# Side-chain requirements of a nanobody against ribosomal protein bL21

The target is large ribosomal subunit protein bL21 from Katanobacteria, possibly a single domain of it, and the binder is a 123-residue nanobody.

Target sequence: MEYAVLQINEKQYIVEKDKEYKVDKLHSMEGEILTFDSVLLYVNGETVEIGKPFANLSINATVVKHARSPKVVGMVYKAKGHRRSYGHRQDYTVLKVTDFTHTT

Starting nanobody: QVQLVESGGGLVQAGGSLRLSCAASGRTFDIRDVGWFRQAPGKERESVAAINWVVDRTHYADSVKGRFTISRDNSKNTVYLQMNSLKPEDTAVYYCAARTNYGAYSLGEYDYWGQGTQVTVSS

Computed backbone of the complex, before any changes:
């Protein structure tokens, strides 16, 4: 089983080849092929490479789309006599991870 | 806030060389990488090369591999682009840019930009 931990902005994502992931919005164009080098961990079977600070790996991904999550309406507990507005949408980008390339 | 100032542009004959410099100031500790981009007249701004601020990891556009070399001197908060074997097609305004996030080598992921320096390669 081959996977990596990729840091994008302030979040970390466990990614595998040929799979799609929702990440916090990026400003790249749809269809663009991106290269990421902030890889914290790489695992391939029993082989483990821990980044210090980064593993010697680049990850290629294609921007599939930019989208906005459905509005999340949380449980409204009406205290203190005024309505609490609870709902927001998050912009996100769908990436398709295409390749893991070891760097030299 | 990060400020970037490019220098080293100019006019050069085809086959010649130039070395661009990008001096960073301000909150330079926040920088994650610095890239060089270029924009020819009537064309979109494109990535040329990028270098990680902490480790020796670089990225080059295919069109410049083997001809351009990016490097850094963290004691001077400066990134260099050595441009060799210049072609008329390399004529553009060259911008340095910095990103302070963990992102991709992509135009849209860079937050801070210099003013640009003109590079003109005559035939």
């Amino acid at each position: 089983m081959e996977y990596a931990v990729l840091q994008i902005n302030e979040k970390q994502y466990i990614v595998e080849k040929d799979k799609e992931y929702k990440v916090d919005k990026l400003h790249s164009m749809e269809g663009e092929i991106l290269t990421f080098d902030s890889v914290l961990l790489y695992v391939n079977g029993e082989t483990v490479e821990i980044g210090k600070p980064f593993a010697n790996l680049s990850i290629n991904a294609t921007v599939v789309k930019h989208a906005r999550s459905p509005k999340v309406v949380g449980m409204v507990y009406k205290a203190k006599g005024h309505r609490r507005s609870y709902g927001h949408r998050q912009d996100y980008t769908v990436l398709k991870v295409t390749d893991f390339t070891h760097t030299t | 806030q990060v400020q970037l100032v490019e220098s080293g542009g100019g006019l050069v004959q085809a086959g010649g060389s130039l070395r661009l410099s990008c001096a960073a100031s301000g909150r330079t500790f926040d920088i994650r990488d610095v890239g060089w981009f270029r924009q020819a007249p009537g064309k979109e701004r494109e990535s040329v090369a990028a270098i990680n601020w902490v480790v020796d990891r670089t990225h080059y556009a295919d069109s410049v591999k083997g001809r351009f070399t990016i490097s850094r001197d963290n004691s001077k908060n400066t990134v260099y682009l050595q441009m060799n074997s210049l072609k008329p097609e390399d004529t553009a305004v060259y911008y340095c840019a910095a990103r302070t996030n963990y992102g991709a080598y992509s135009l849209g992921e860079y937050d801070y930009w210099g003013q640009g320096t003109q590079v003109t390669v005559s035939s």

Numbering is sequential along each chain, with no antibody scheme applied. The site combines target strand residues, including Q7, I8, E32 and L34 to F36, with loops at N9, L26 to M29, D37 to S38 and P53 to N56. The nanobody's CDR3 spans most of this surface, while CDR2 meets target D37, P53 and A55.

All structures and effects here come from comparing predicted interfaces, and none is measured. Each step makes substitutions in the best design so far.

## 1. A104G and G108H

The CDR3 pair A104G and G108H is computed to be favorable. Binder A104 rests against target L34 and F36, which glycine only grazes. At 108 the trade runs the other way: glycine hardly reaches target H27, whereas histidine lies against H27, S28 and M29. Binder V54 also gains contact with target P53 and F54, and binder R57 with target T103. The added ring plausibly helps, though this step cannot separate the substitutions. Both are carried forward.

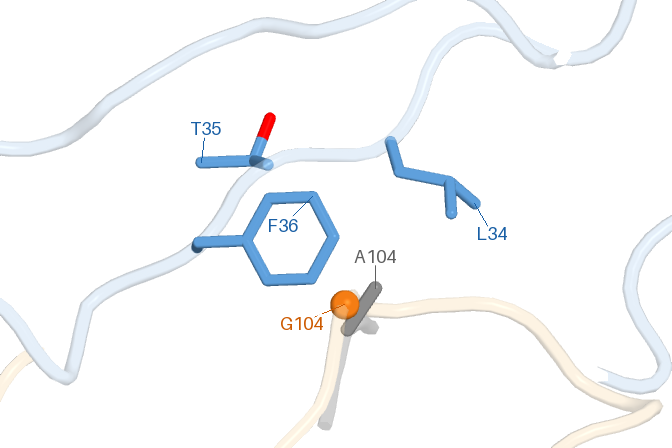
A104G beside target L34, T35 and F36, with the old side chain gray, the new one orange and target residues blue. The close-ups each come from a single predicted structure, whose polar contacts are dashed; some don't hold up in repeat predictions, and the text doesn't count them.

## 2. N101T and Y102F

With N101T and Y102F in CDR3, the design comes out far behind in the prediction. Binder N101 touches target N9, while Y102 lies against target Q7, S38 and F54 and forms a backbone hydrogen bond with N9. The variant cannot be placed reliably, so its contacts are unknown, and neither substitution is kept.

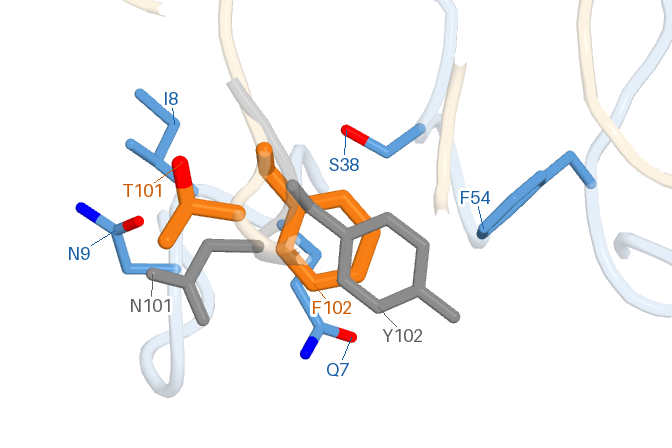
Y102F and N101T overlaid on the earlier pose, near target Q7, N9, S38 and F54.

## 3. Y102F

Y102F alone is also computed to be strongly unfavorable, and tyrosine stays. The binding position again becomes uncertain, so N101T is not needed for such a loss. Phenylalanine lacks only the hydroxyl, and the hydrogen bond from binder Y102 to target N9 uses the backbone, so the contacts do not explain this sensitivity.

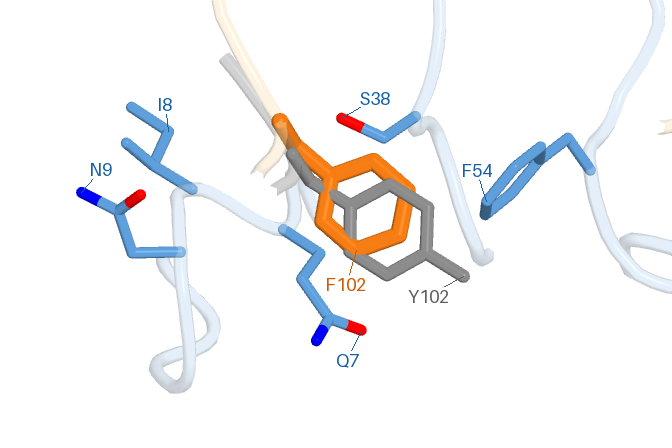
Y102F overlaid on the earlier pose, near target Q7, N9, S38 and F54.

## 4. G103E and S106L

A much weaker binder is expected from G103E with S106L, and both are dropped. In CDR3, G103 skims target T35 and F36, and S106 hydrogen-bonds to target S28 and E32. No dependable arrangement emerges for the variant. Leucine cannot make the serine's side-chain bonds, and glutamate may crowd the loop; either could be responsible.

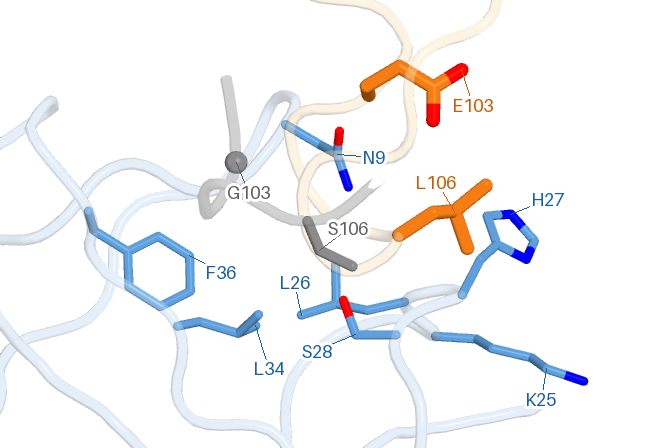
S106L and G103E overlaid on the earlier pose, near target S28, L34 and F36.

## 5. Y102Q and E109D

Combining Y102Q with E109D puts the design far behind in the prediction. Binder E109, in CDR3, lies along target L26 and H27 and hydrogen-bonds to the H27 backbone and to S28. Aspartate keeps the charge but may fall short of these partners, while glutamine removes the ring that meets target F54. The modelled complex is too uncertain to tell which matters, and the pair is discarded.

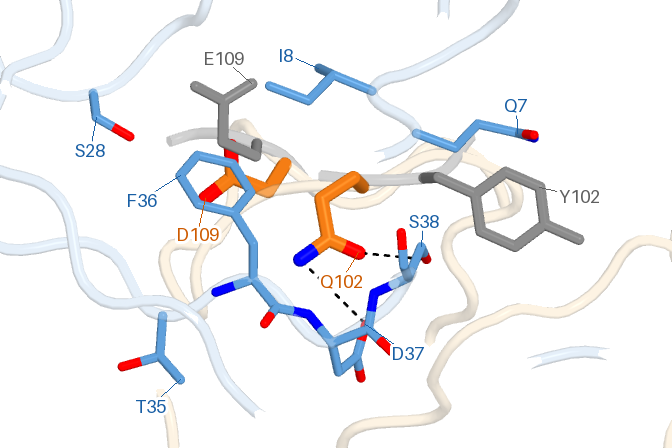
Y102Q and E109D with target Q7, I8, S28 and T35 to S38.

## 6. N101E and E109W

N101E together with E109W is computed to be highly unfavorable and is not retained. Glutamate brings a charge to the contact with target N9, and tryptophan replaces the carboxylate that accepts hydrogen bonds from the target's H27 and S28 loop. Losing those bonds is a plausible cause, but there is no trustworthy structure to check.

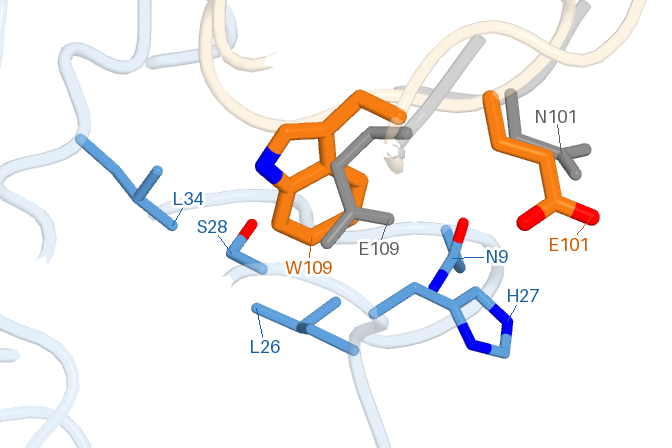
E109W and N101E overlaid on the earlier pose, near target N9, L26, H27 and S28.

## 7. V55L and G104D

The variant carrying V55L and G104D is expected to bind much more weakly, so it is set aside. Binder V55, in CDR2, touches target F54, and G104 sits lightly over target L34 to F36. The new placement is unresolved. Leucine adds bulk, and aspartate would put a charge beside two hydrophobic target side chains, probably a poor match.

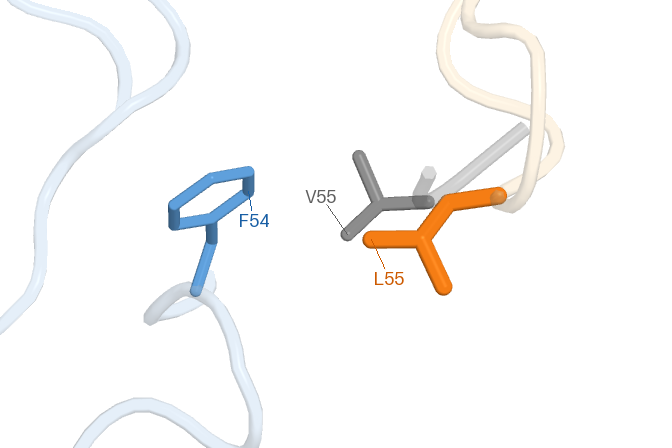
V55L overlaid on the earlier pose, beside target F54.

## 8. Y105N and S106I

Y105N with S106I comes out far behind in the prediction and is dropped. Binder Y105, in CDR3, pairs its backbone with target T35, rests on T35 and D37, and hydrogen-bonds to D37. Asparagine offers less reach and surface, and isoleucine removes the hydroxyl directed at target S28 and E32. Both losses could contribute, although the variant has no reliable fit to inspect.

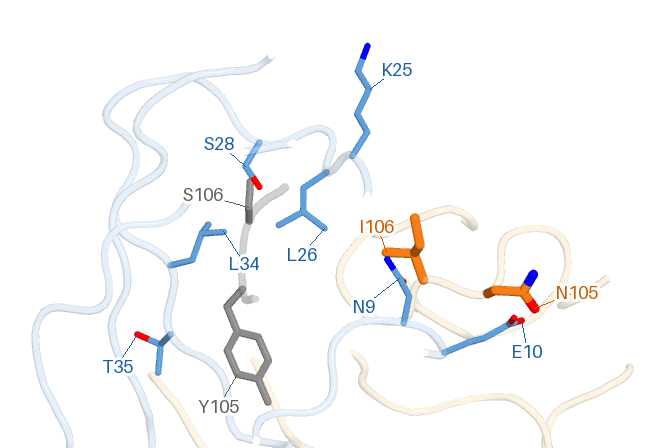
Y105N and S106I overlaid on the earlier pose, near target S28, L34 and T35.

## 9. N101V and G103D

The computed effect of N101V plus G103D is strongly unfavorable, and neither stays. The model finds no convincing placement. Valine removes the amide beside target N9, and aspartate adds an acid where glycine brushes target T35 and F36. Binder position 103 may need glycine's small size or flexibility, but both acidic replacements come with a second substitution.

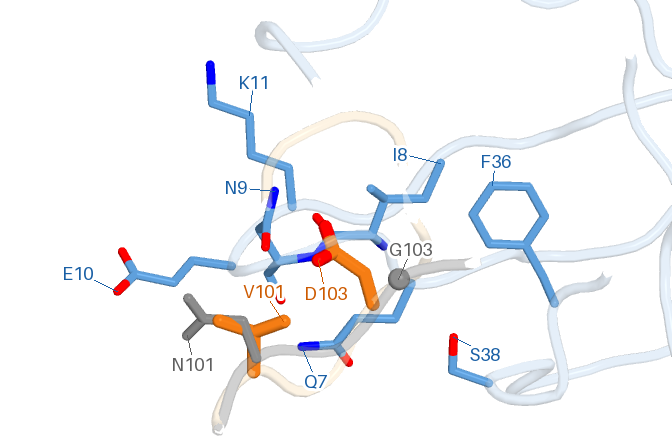
G103D and N101V overlaid on the earlier pose, near target N9, F36 and S38.

## 10. H108G

Reverting H108G is expected to give a weaker binder, so histidine is kept. The ring that covers target H27, S28 and M29 is gone, and the binding position becomes doubtful. Because G104 remains, this step isolates a contribution from binder H108, probably through its cover of that target loop.

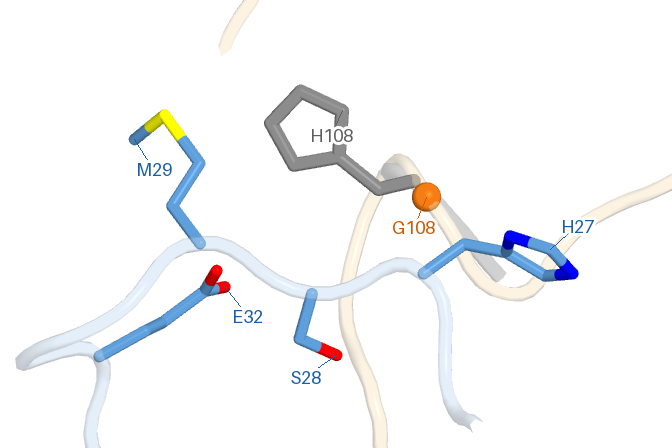
H108G with target H27, S28, M29 and E32.

## 11. G104V and Y105R

G104V and Y105R together come out behind in the prediction and are not adopted. Valine could in principle meet target L34 and F36, and arginine could pair with target D37, yet no well-defined complex results. A branched residue may strain CDR3, or arginine may substitute poorly for the flat tyrosine ring.

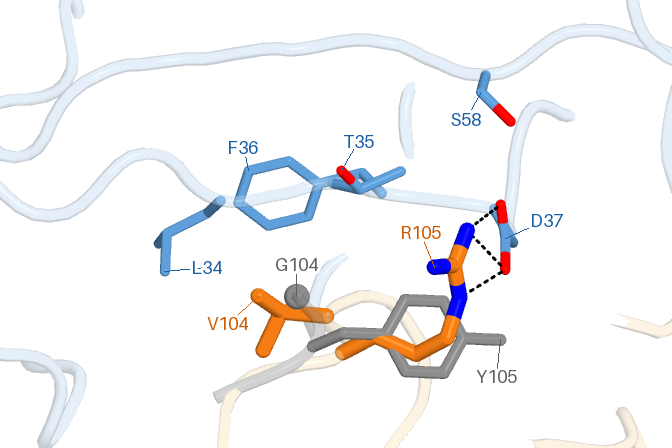
Y105R and G104V with target L34 to D37 and S58.

## 12. D33L

D33L, in CDR1, is computed to be strongly favorable and is carried forward. Neither side chain touches the target consistently, so the effect appears indirect. Binder R57 gains a hydrogen bond to target N56, and binder R99 one to target N9. Meanwhile R57 loses its salt bridge with target D37, and binder V54 loses contact with target P53 and F54. Leucine may help settle the binding loops, or removing an acid may ease the approach to target D37.

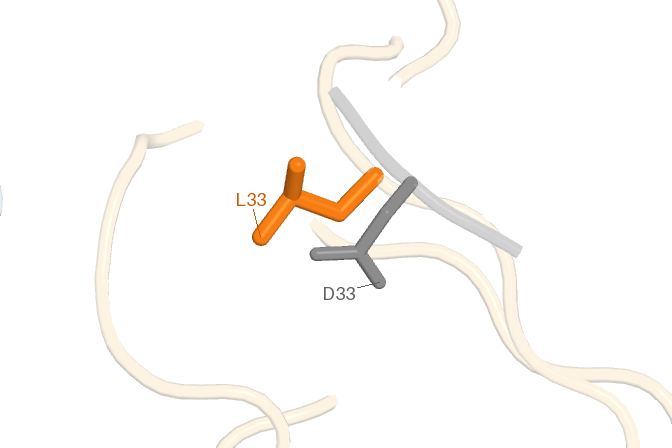
D33L, with no target residue close enough to be drawn.

## 13. N101E

On its own, N101E is about neutral in the prediction, and asparagine stays. Binder N101 now both touches and hydrogen-bonds to target N9. Glutamate keeps the touch, loses the bond and approaches the like charge of target E10, with no clear net cost. This tolerance points toward E109W as the problem in step 6, though that design lacked L33.

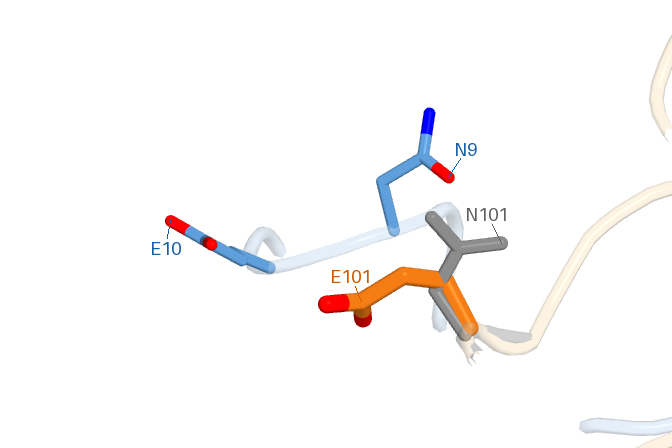
N101E beside target N9 and E10.

## 14. R57L and Y105F

A much weaker binder is expected when R57L accompanies Y105F, and both are discarded. Binder R57, in CDR2, hydrogen-bonds to target N56 and the A55 backbone, while Y105 bonds to target D37. Each substitution removes a side-chain donor, which may explain why the nanobody can no longer be positioned with confidence.

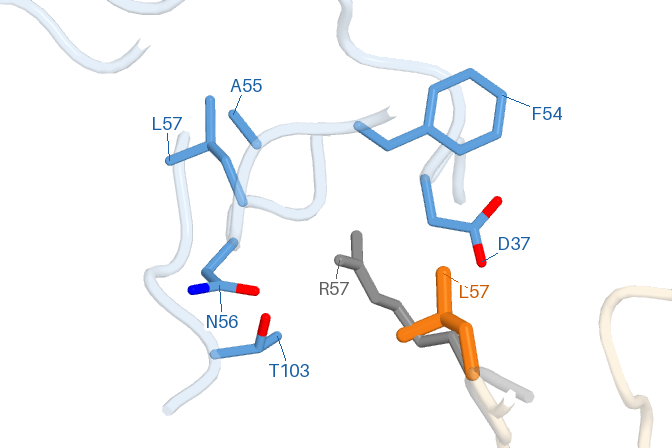
R57L overlaid on the earlier pose, near target D37, A55, N56 and T103.

## 15. D56G and Y102F

D56G with Y102F comes out ahead in the prediction, and both are carried forward. Binder position 56, in CDR2, has no stable target contact before or after. F102 keeps the tyrosine's contacts with target Q7, S38 and F54 and its backbone bond to N9. Binder N52 now meets target D37, while R57 loses its bond to the target A55 backbone.

Glycine may relax CDR2 or reduce repulsion from the acidic target surface, but its share is not isolated. The contrast with step 3 shows that the response to F102 depends on the surrounding sequence, which now includes L33 and G56.

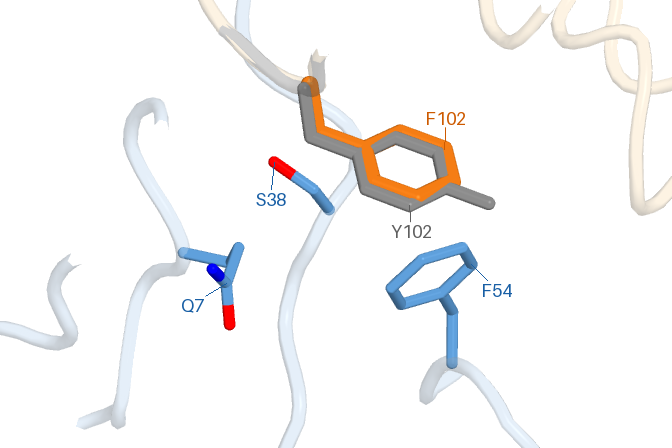
Y102F with target Q7, S38 and F54.

## 16. V55L and R57W

The CDR2 pair V55L and R57W is computed to be very unfavorable and is dropped. Binder V55 lies against target P53 and F54, while R57 rests on target D37 and hydrogen-bonds to N56 and T103. Tryptophan is unlikely to reproduce the reach of arginine's donors, and leucine may fit less neatly. The uncertain structure leaves both explanations open.

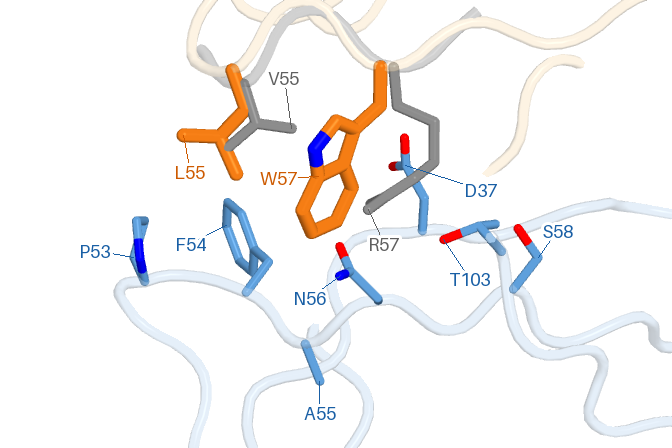
R57W and V55L with target D37, P53 to N56 and T103.

## 17. L33F and Y105V

With L33F and Y105V, the design falls far behind in the prediction, and neither is retained. Binder L33 now just reaches target D37, which Y105 both touches and hydrogen-bonds. Valine loses the ring and hydroxyl, while phenylalanine adds bulk nearby. Without a credible placement, the loss cannot be assigned to either.

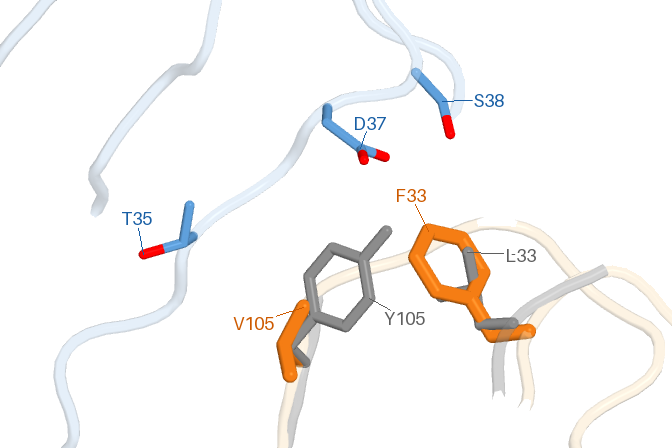
Y105V and L33F with target T35, D37 and S38.

## 18. F102Y and H108G

The double reversion F102Y and H108G is expected to make a much weaker binder and is not kept. Tyrosine makes the same contacts as phenylalanine, whereas glycine trades the histidine's cover of target H27 to M29 for a glancing touch on H27. Together with step 10, this suggests that losing H108 matters, although F102Y may contribute.

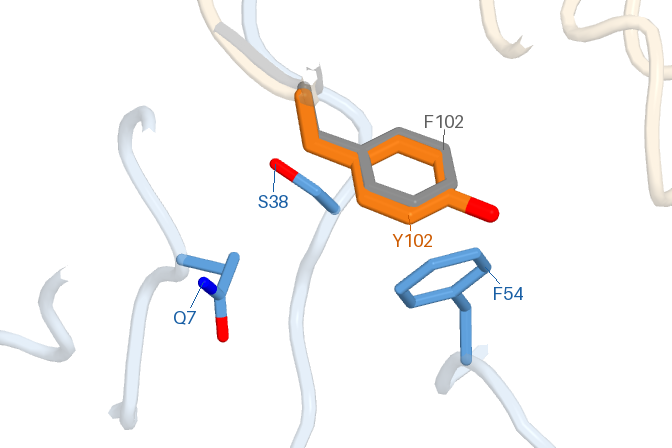
F102Y with target Q7, S38 and F54.

## 19. L33F

L33F alone is computed to be strongly unfavorable, so leucine stays. Both residues only brush target D37, and binder R57 even regains its salt bridge with that residue, so the contacts do not account for the loss. The larger ring may disturb the neighboring loops. This substitution could also suffice to explain step 17.

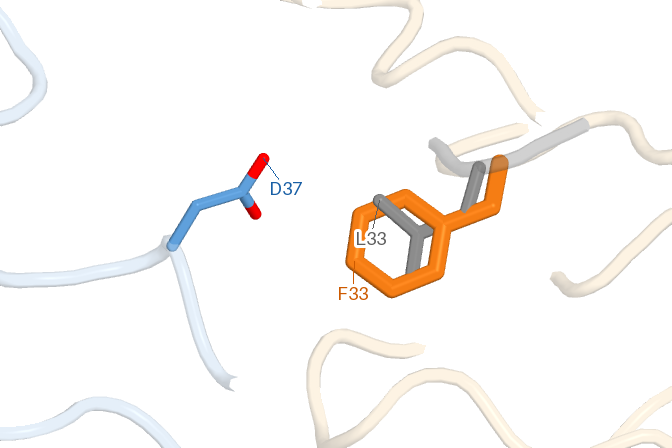
L33F beside target D37.

## The resulting design

The best design overall is that of step 15, carrying D33L, D56G, Y102F, A104G and G108H. It comes out far ahead of the start, with a confidently predicted interface.

Final nanobody: QVQLVESGGGLVQAGGSLRLSCAASGRTFDIRLVGWFRQAPGKERESVAAINWVVGRTHYADSVKGRFTISRDNSKNTVYLQMNSLKPEDTAVYYCAARTNFGGYSLHEYDYWGQGTQVTVSS

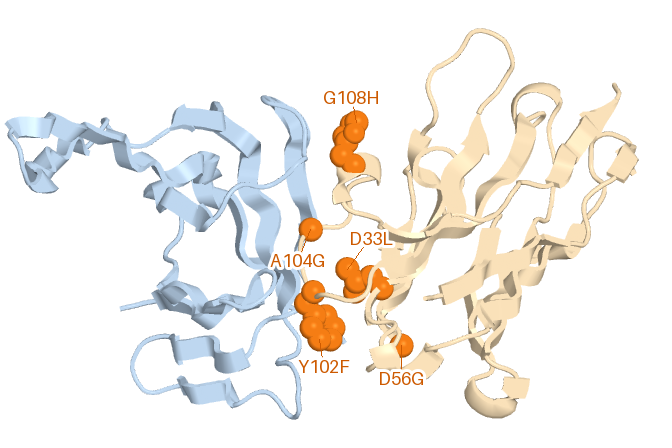
The final complex, with the target pale blue, the binder pale orange and side chains that differ from the start as orange spheres.

## What the target wants from a binder

The predictions favor a CDR3 that combines backbone hydrogen bonds with well-placed rings. Binder F102 bonds to target N9 and lies against Q7, S38 and F54, while Y105 bonds to target T35 and D37. Histidine at 108, covering target H27 to M29, has direct support from a single substitution. Beside it, a small hydroxyl at 106 and a glutamate at 109 supply hydrogen bonds around target S28.

In CDR2, the favored design has a compact hydrophobic V55 against target P53 and F54, R57 bonding to target N56 and T103, and N52 and H59 bonding to target D37. Binder R99 and N101 engage target N9, although 101 tolerates glutamate. At the margin, leucine at binder position 33 is strongly preferred to aspartate or phenylalanine.

The predictions discourage shrinking 108 to glycine and, more tentatively because the evidence comes from paired substitutions, replacing R57, Y105, S106 or E109, enlarging V55, or putting acidic or branched side chains in the glycine pair at 103 and 104. They give no reason to pursue the salt bridge from binder R57 to target D37, and they favor judging the ring at 102 within the sequence that carries it.